The binder in this exercise covers a patch of helices and loops on an alpha/beta fold hydrolase from Acetobacteraceae. The patch is rich in tryptophan and proline, with a few charged side chains among them. The binder is a 67-residue minibinder that lays two helices against this surface. All structures and binding effects described here come from computation, and none has been measured.

Target sequence: MTLRFDPPAGTPHLPRLILLHGAACGPWIWGEGFAQRLAAAGHPCVAVTLHAATLSERVAAVRAVLEEGPALLVGHSLGALIAQRLLDDARVRGAALLAPVPPEGLWWSNAHLAASDPALWGEVARLTGSGEPSLALARGLFGPGMDQATAMIHAGRLRDESPAALMEAQMPQPVTPGWVHGRPVLVLGAEHDRLIPRDAMERCAGWHGVAARILPGTGHLLMLDAGWEAAADRISAWAPTG

Starting binder sequence: NEELRRQVIEVYDEITQLWNDMMEELADIEANSGDPEKDKAKVIKITAKKMEALDKEYSKLLKAIRQ

The predicted pose of the binder on its target:
Amino acid sequence: MTLRFDPPAGTPHLPRLILLHGAACGPWIWGEGFAQRLAAAGHPCVAVTLHAATLSERVAAVRAVLEEGPALLVGHSLGALIAQRLLDDARVRGAALLAPVPPEGLWWSNAHLAASDPALWGEVARLTGSGEPSLALARGLFGPGMDQATAMIHAGRLRDESPAALMEAQMPQPVTPGWVHGRPVLVLGAEHDRLIPRDAMERCAGWHGVAARILPGTGHLLMLDAGWEAAADRISAWAPTG
Amino acid sequence: NEELRRQVIEVYDEITQLWNDMMEELADIEANSGDPEKDKAKVIKITAKKMEALDKEYSKLLKAIRQ
């Protein structure tokens, strides 16, 4: 299923954004105001469903949407890894990467999470099982400004993730740096991200020849967190207009 | 700088090859070992040490490119 968000009549004609959700999520994560704000700025937005078993199948699904025309990609977490794998596609005009899985994967990040926050690690690991969301998971996904009830509502919308996709996120992926073909890249991290460490975001940004920008007061699900407007506005300000 | 960019690509390729080598060894152990759990654990431990060194070099090069 694809969700579309069109600019109001009379807004600037800005490039189309394809919005790529992360693991255990769906296109719904963009529809709580985030995509609407980008559309109000003039960007037609297409939020795609990425639930195929492997990353390669998800990359192919985005290529099918790119047959409709060129776009900027906006990817979150695992969706940012998918966006990165598409930087060599001539129809991709650039990518905004939100809390990204870095090109080399998360092997070390998962080991550190298991050691430093075993309760959260247990909840993240359950995303491949059929468990109910917990307070530890809800707290781990958002910053301190997100109220607990709202965090639980969002965590309750998460679904089981493909074991193959989670395995692929641990390992290096074939990612062409953005500067190889002149693709602009924005990297936005979250200050309170418990899943993607600061140094992983900085390595991701470094691979693409840019600096990571860390949003204060936010957690991993920065498009849903308190203050989500800041991430949307940074994408609009960064987006190439030509 | 062109030289640093080339070096970071080379280290990334080494990281990729190390991962692929581990996966091949784990598959061979699963198919042929009399004690797969023990033999896999040894390979994973050796690979993790090598990966840690490459990750540190990768991070160092990426930081140098930004400076």

Each trial alters the parent, meaning the best design so far, and is judged against it. Substitutions always refer to the binder.

What do R5->K/Y58->W, one in each helix, do to the starting design?

Result: The pair is expected to hurt binding badly. In the parent, binder R5 rests on target W179, while binder Y58 lies against target E104, R203 and W207. The variant has no reliable pose. Lysine lacks the flat guanidinium group that suits an aromatic face, and tryptophan needs more room than tyrosine, so either could be responsible. The parent stays.

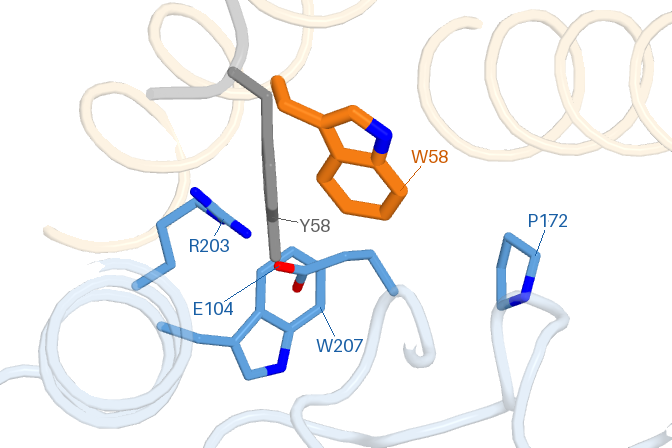
Y58->W near target E104, P172, R203 and W207, with the old side chain in gray, the new one in orange and target residues in blue. Here and below, any dashes link polar atoms that lie close in one sampled model; the text goes by what most predictions agree on, which may be fewer bonds.

How does the design respond to W19->Y in helix 1?

Result: This substitution is expected to hurt. Binder W19 spreads across target W107, Q170, M171 and P172, and with tyrosine the complex cannot be modelled confidently. The smaller ring probably covers too little of this broad patch. W19 is retained.

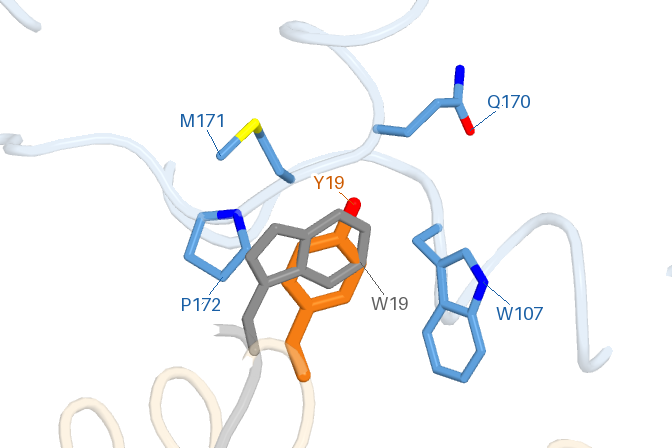
W19->Y beside target W107, Q170, M171 and P172.

What follows from I9->K in helix 1 together with Y58->Q in helix 2?

Result: These changes are expected to hurt severely. Binder I9 and Y58 both touch target W207 in the parent, and Y58 also meets E104 and R203. No dependable pose emerges for the variant. Replacing both with polar side chains plausibly strips W207 of nonpolar cover, though their separate effects are unknown. Neither is kept.

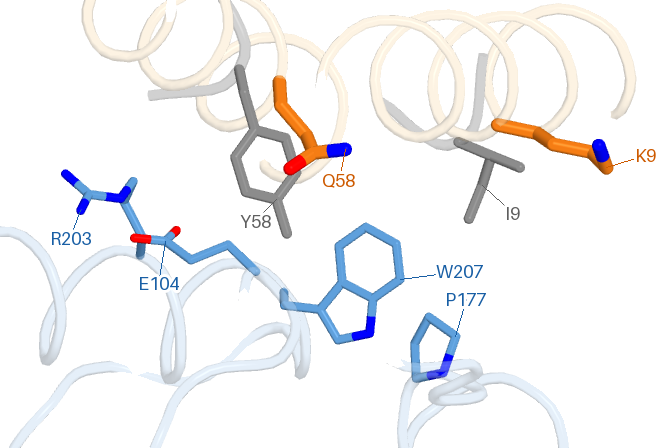
Y58->Q/I9->K with target E104, P177, R203 and W207.

What happens with I9->F/E24->A, both in helix 1?

Result: Together they are expected to help a great deal. Where binder I9 reaches only target W207, F9 also meets P177 and W179, a ring-rich setting that suits an aromatic side chain. Position 24 has no steady target contact as either residue. Elsewhere, binder T47 and M51 pick up target W107, while binder R66 leaves target G206. The contacts point toward F9, but this trial cannot separate the two substitutions. Both enter the new parent.

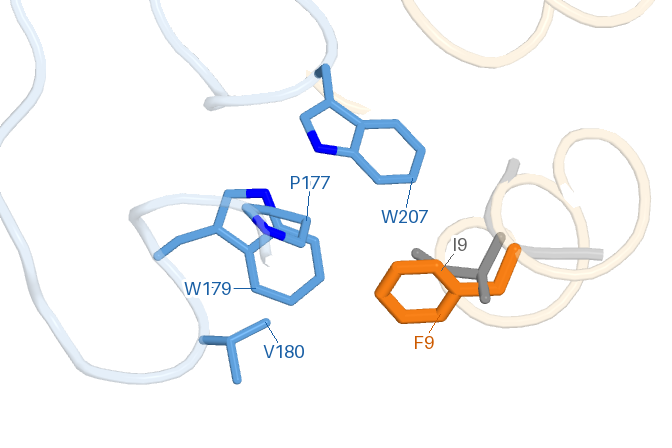
I9->F among target P177, W179, V180 and W207.

How does the binder fare with Y12->F in helix 1 and D55->P in helix 2?

Result: The combination is expected to hurt greatly. The parent's Y12 hydrogen-bonds to the backbone of target P103 and Q173, and its D55 touches target W108 and forms a salt bridge with R203. The variant's placement is uncertain. Phenylalanine cannot make those hydrogen bonds, while proline removes the charge and tends to break a helix. The pair is dropped.

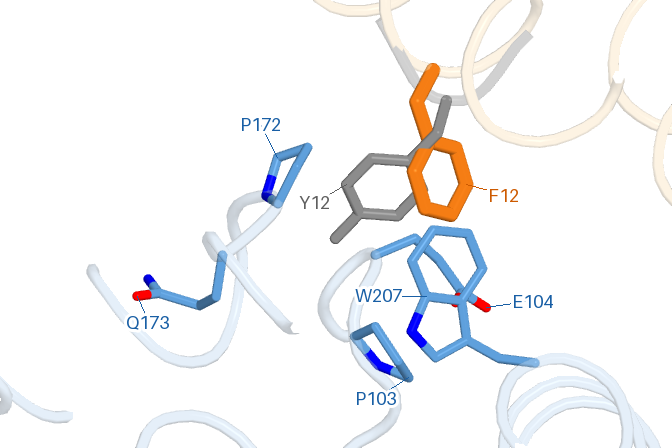
Y12->F overlaid on the parent's pose, with target P103, E104, P172, Q173 and W207.

What does Y12->F do by itself?

Result: On its own, it is expected to help. Binder F12 keeps the tyrosine's packing against target P103, E104, P172 and W207 and gives up the backbone hydrogen bonds. Those bonds may not repay the cost of taking a hydroxyl out of water. The outcome also makes D55->P the likely source of harm in the previous trial. F12 is carried forward.

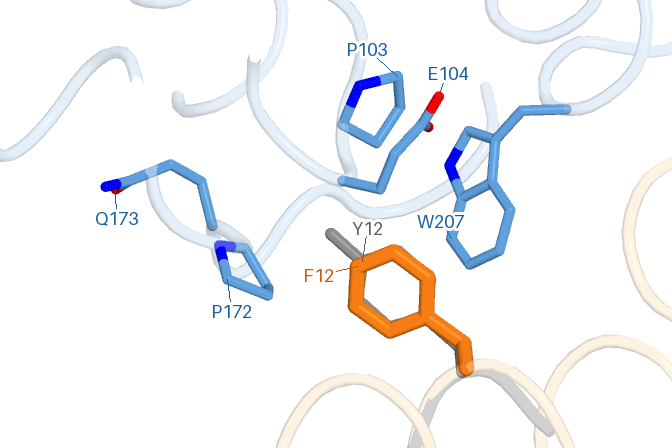
Y12->F beside target P103, E104, P172, Q173 and W207.

What is the effect of R5->G/W19->Y in helix 1?

Result: This pairing is expected to hurt heavily. In the parent, binder R5 touches target W179, and binder W19 spans target W107, M167, Q170, M171 and P172. The variant finds no convincing position. W19->Y was already unfavorable alone, and glycine may add to the damage by removing a side chain and loosening the helix. The parent is unchanged.

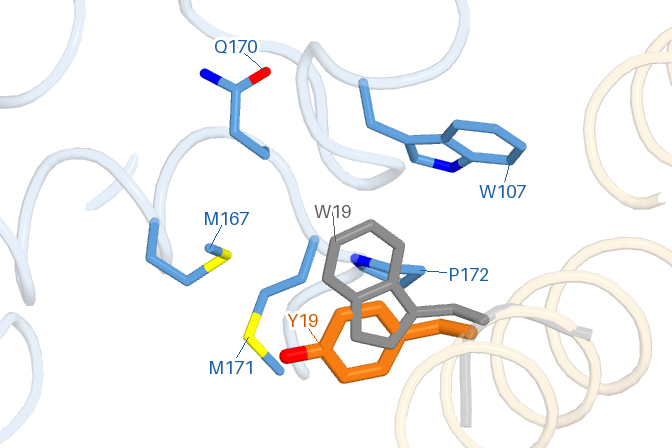
W19->Y overlaid on the parent's pose, with target W107, M167, Q170, M171 and P172.

How does F12->W in helix 1 compare with the parent?

Result: Tryptophan here is expected to hurt a lot. Binder F12 sits among target P103, E104, P172 and W207, whereas W12 yields no trustworthy pose. A site that accepts phenylalanine and tyrosine may be too tight for a double ring. F12 remains.

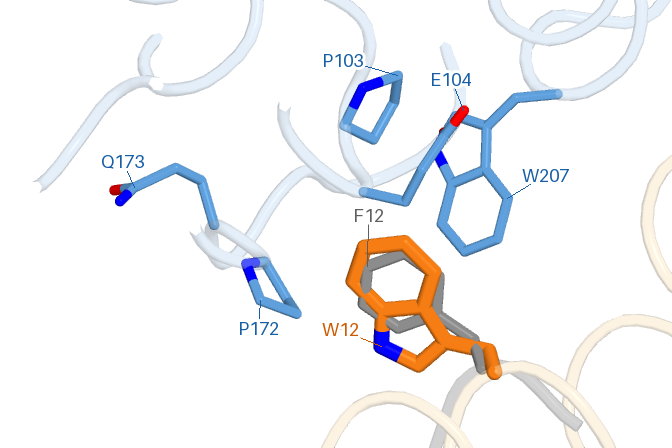
F12->W with target P103, E104, P172, Q173 and W207.

What comes of F9->M in helix 1 combined with M51->H in helix 2?

Result: The two are expected to hurt substantially. The parent's F9 contacts target P177, W179 and W207, and its M51 contacts target W107 and W108. The variant cannot be placed with confidence. Methionine gives up a flat aromatic face, and histidine brings polarity to a tryptophan-lined surface, but the blame cannot be divided. Both are discarded.

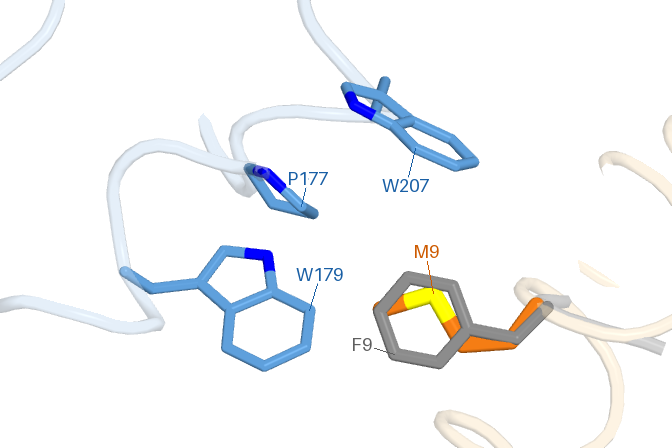
F9->M overlaid on the parent's pose, with target P177, W179 and W207.

What do I15->Y in helix 1 and L62->W in helix 2 change?

Result: They are expected to hurt markedly. Each keeps its neighbors: binder position 15 only grazes target P172, and position 62 still meets target R203, G206 and W207. Other contacts shift. Binder R5 trades target W179 for a hydrogen bond to the G206 backbone, binder T47 loses target W107, and binder M51 loses target W108. The added bulk may push the helices out of their preferred seating. The parent stands.

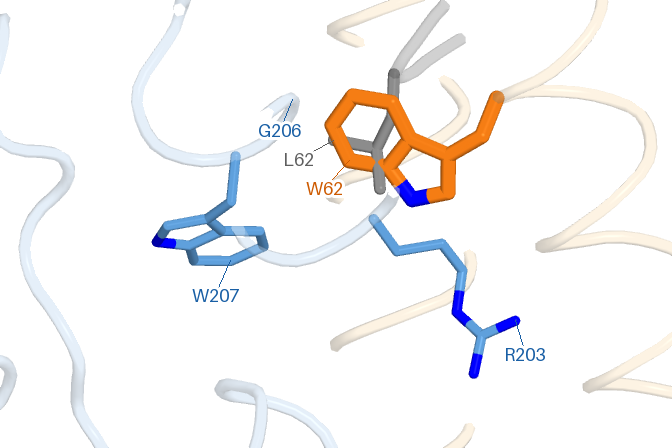
L62->W against target R203, G206 and W207.

How do F9->E/F12->Y in helix 1 affect the design?

Result: Jointly they are expected to hurt sharply. The parent's F9 lies on target P177, W179 and W207, with its F12 on P103, E104, P172 and W207. No reliable pose is found for the variant. Tyrosine at 12 is less favorable but allowed a pose in earlier parents, so a charged glutamate among nonpolar rings is probably the larger problem. Neither is adopted.

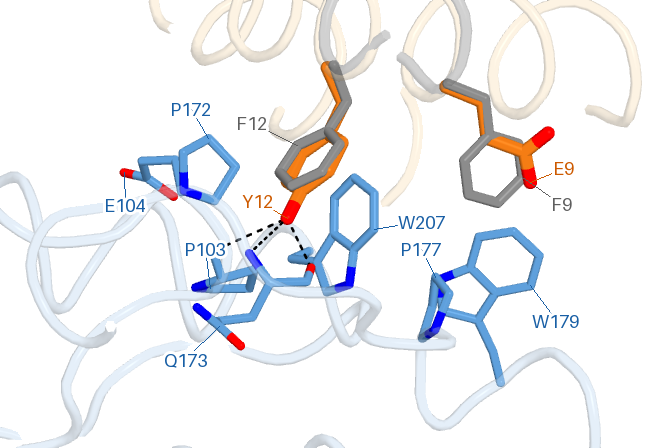
F12->Y/F9->E with target P103, E104, P172, Q173, P177, W179 and W207.

What about F12->L in helix 1?

Result: Leucine is expected to hurt considerably. The parent's fit against target P103, E104, P172 and W207 gives way to an uncertain placement. Hydrophobicity alone seems insufficient: taken with the tyrosine and tryptophan variants, this suggests a site shaped for a single flat, nonpolar ring. The parent keeps F12.

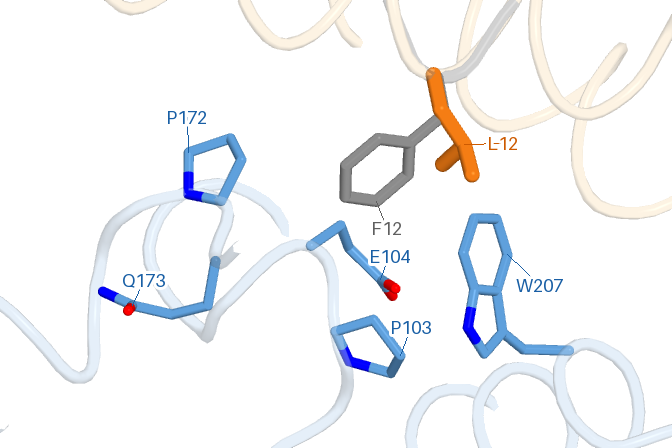
F12->L overlaid on the parent's pose, with target P103, E104, P172, Q173 and W207.

What does F9->I, the starting residue at this helix 1 position, do now?

Result: The reversal is expected to hurt. Binder I9 holds on to target W207 but loses P177 and W179. Because A24 is still present, this isolates a benefit of phenylalanine, probably its longer reach and broader face. F9 stays.

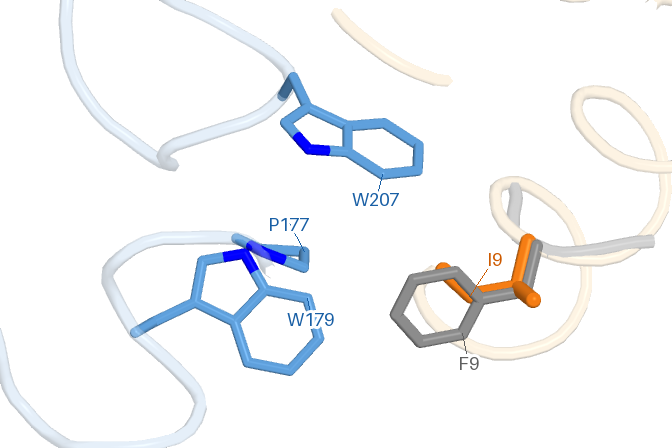
F9->I near target P177, W179 and W207.

How does I15->T in helix 1 turn out?

Result: It is expected to hurt by a wide margin. Binder I15 merely brushes target P172, yet the threonine variant has no dependable pose. Target contacts do not explain this. Isoleucine may instead support the binder's own fold, which a smaller, polar side chain could weaken. I15 is retained.

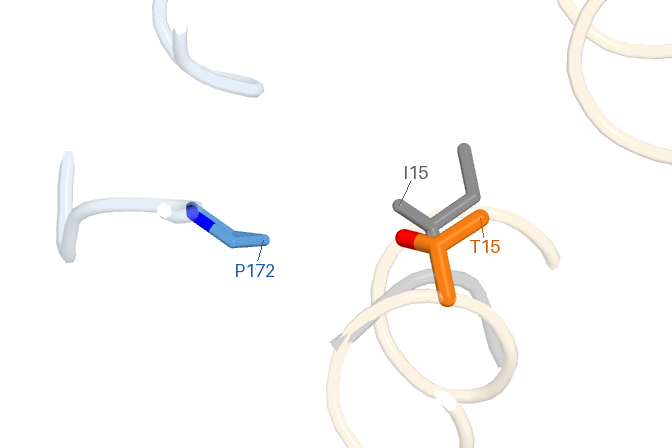
I15->T overlaid on the parent's pose, near target P172.

What is the outcome of D55->L/R66->L in helix 2?

Result: The two leucines are expected to help. Binder D55 touches and hydrogen-bonds to target W108 and forms a salt bridge with R203, whereas L55 simply packs against both. Binder L66 keeps the arginine's contact with target V210 and adds G209, and binder S59 gains target R203. Nonpolar packing may outweigh the lost polar bonds, though neither leucine is tested alone. Both pass into the new parent.

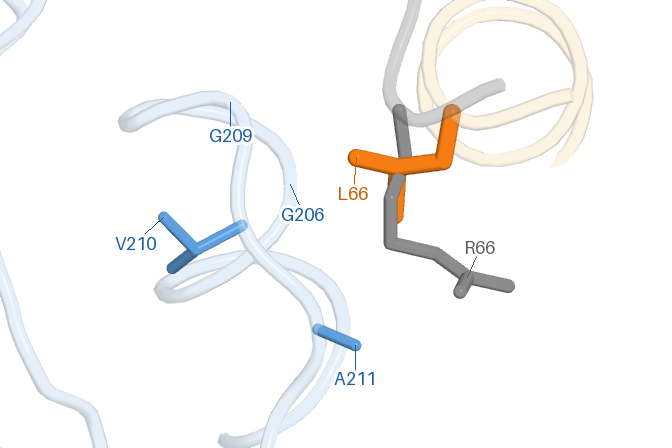
R66->L beside target G206, G209, V210 and A211.

What happens when F9->I in helix 1 accompanies M51->F in helix 2?

Result: The pair is expected to make little difference. Binder I9 loses target P177 and W179 and only skims W207. Binder M51 has no steady target contact in this parent, while F51 meets target W107, and binder L55 gains target E104. These gains may offset the loss at position 9, but M51->F is not tested alone. The parent is kept.

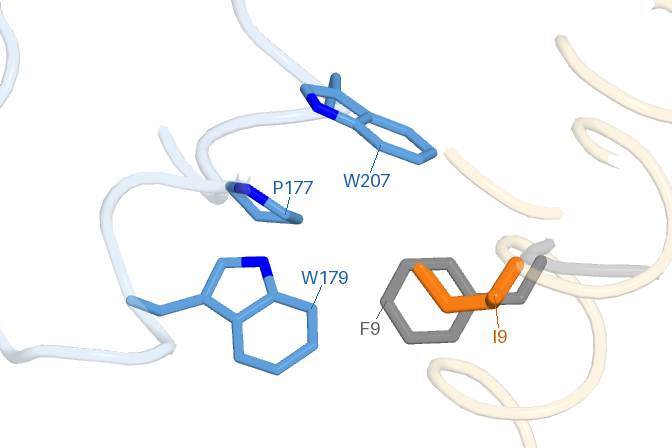
F9->I with target P177, W179 and W207.

The best design overall carries I9->F/Y12->F/E24->A/D55->L/R66->L. It has a confidently modelled interface and is predicted to bind much better than the starting design.

Final binder sequence: NEELRRQVFEVFDEITQLWNDMMAELADIEANSGDPEKDKAKVIKITAKKMEALLKEYSKLLKAILQ

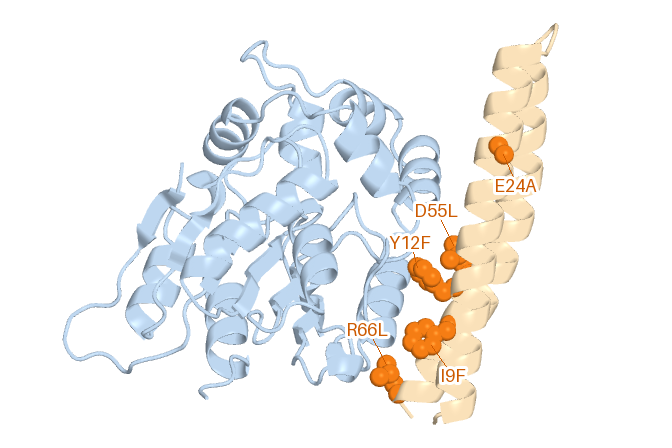
The whole final complex, with the target in pale blue, the binder in pale orange and the side chains that differ from the start as orange spheres.

For this target, the predictions favor well-fitted aromatic side chains along binder helix 1. Position 9 prefers phenylalanine to isoleucine for reaching target P177, W179 and W207. Position 12 prefers phenylalanine to tyrosine, tryptophan or leucine among target P103, E104, P172 and W207. Position 19 prefers tryptophan to tyrosine across target W107 and the stretch from M167 to P172. Binder I15 is worth keeping despite its slight contact.

On helix 2, the predictions favor the leucine pair, with L55 against target W108 and R203 and L66 against target G209 and V210. Binder R5, Y58 and L62 are sensible to retain, although the evidence comes only from paired substitutions. The same caution applies to avoiding charge at position 9, proline or glycine within the helices, and extra bulk at positions 15, 58 and 62. Overall, snug nonpolar packing is predicted to serve this surface better than preserving every hydrogen bond or salt bridge.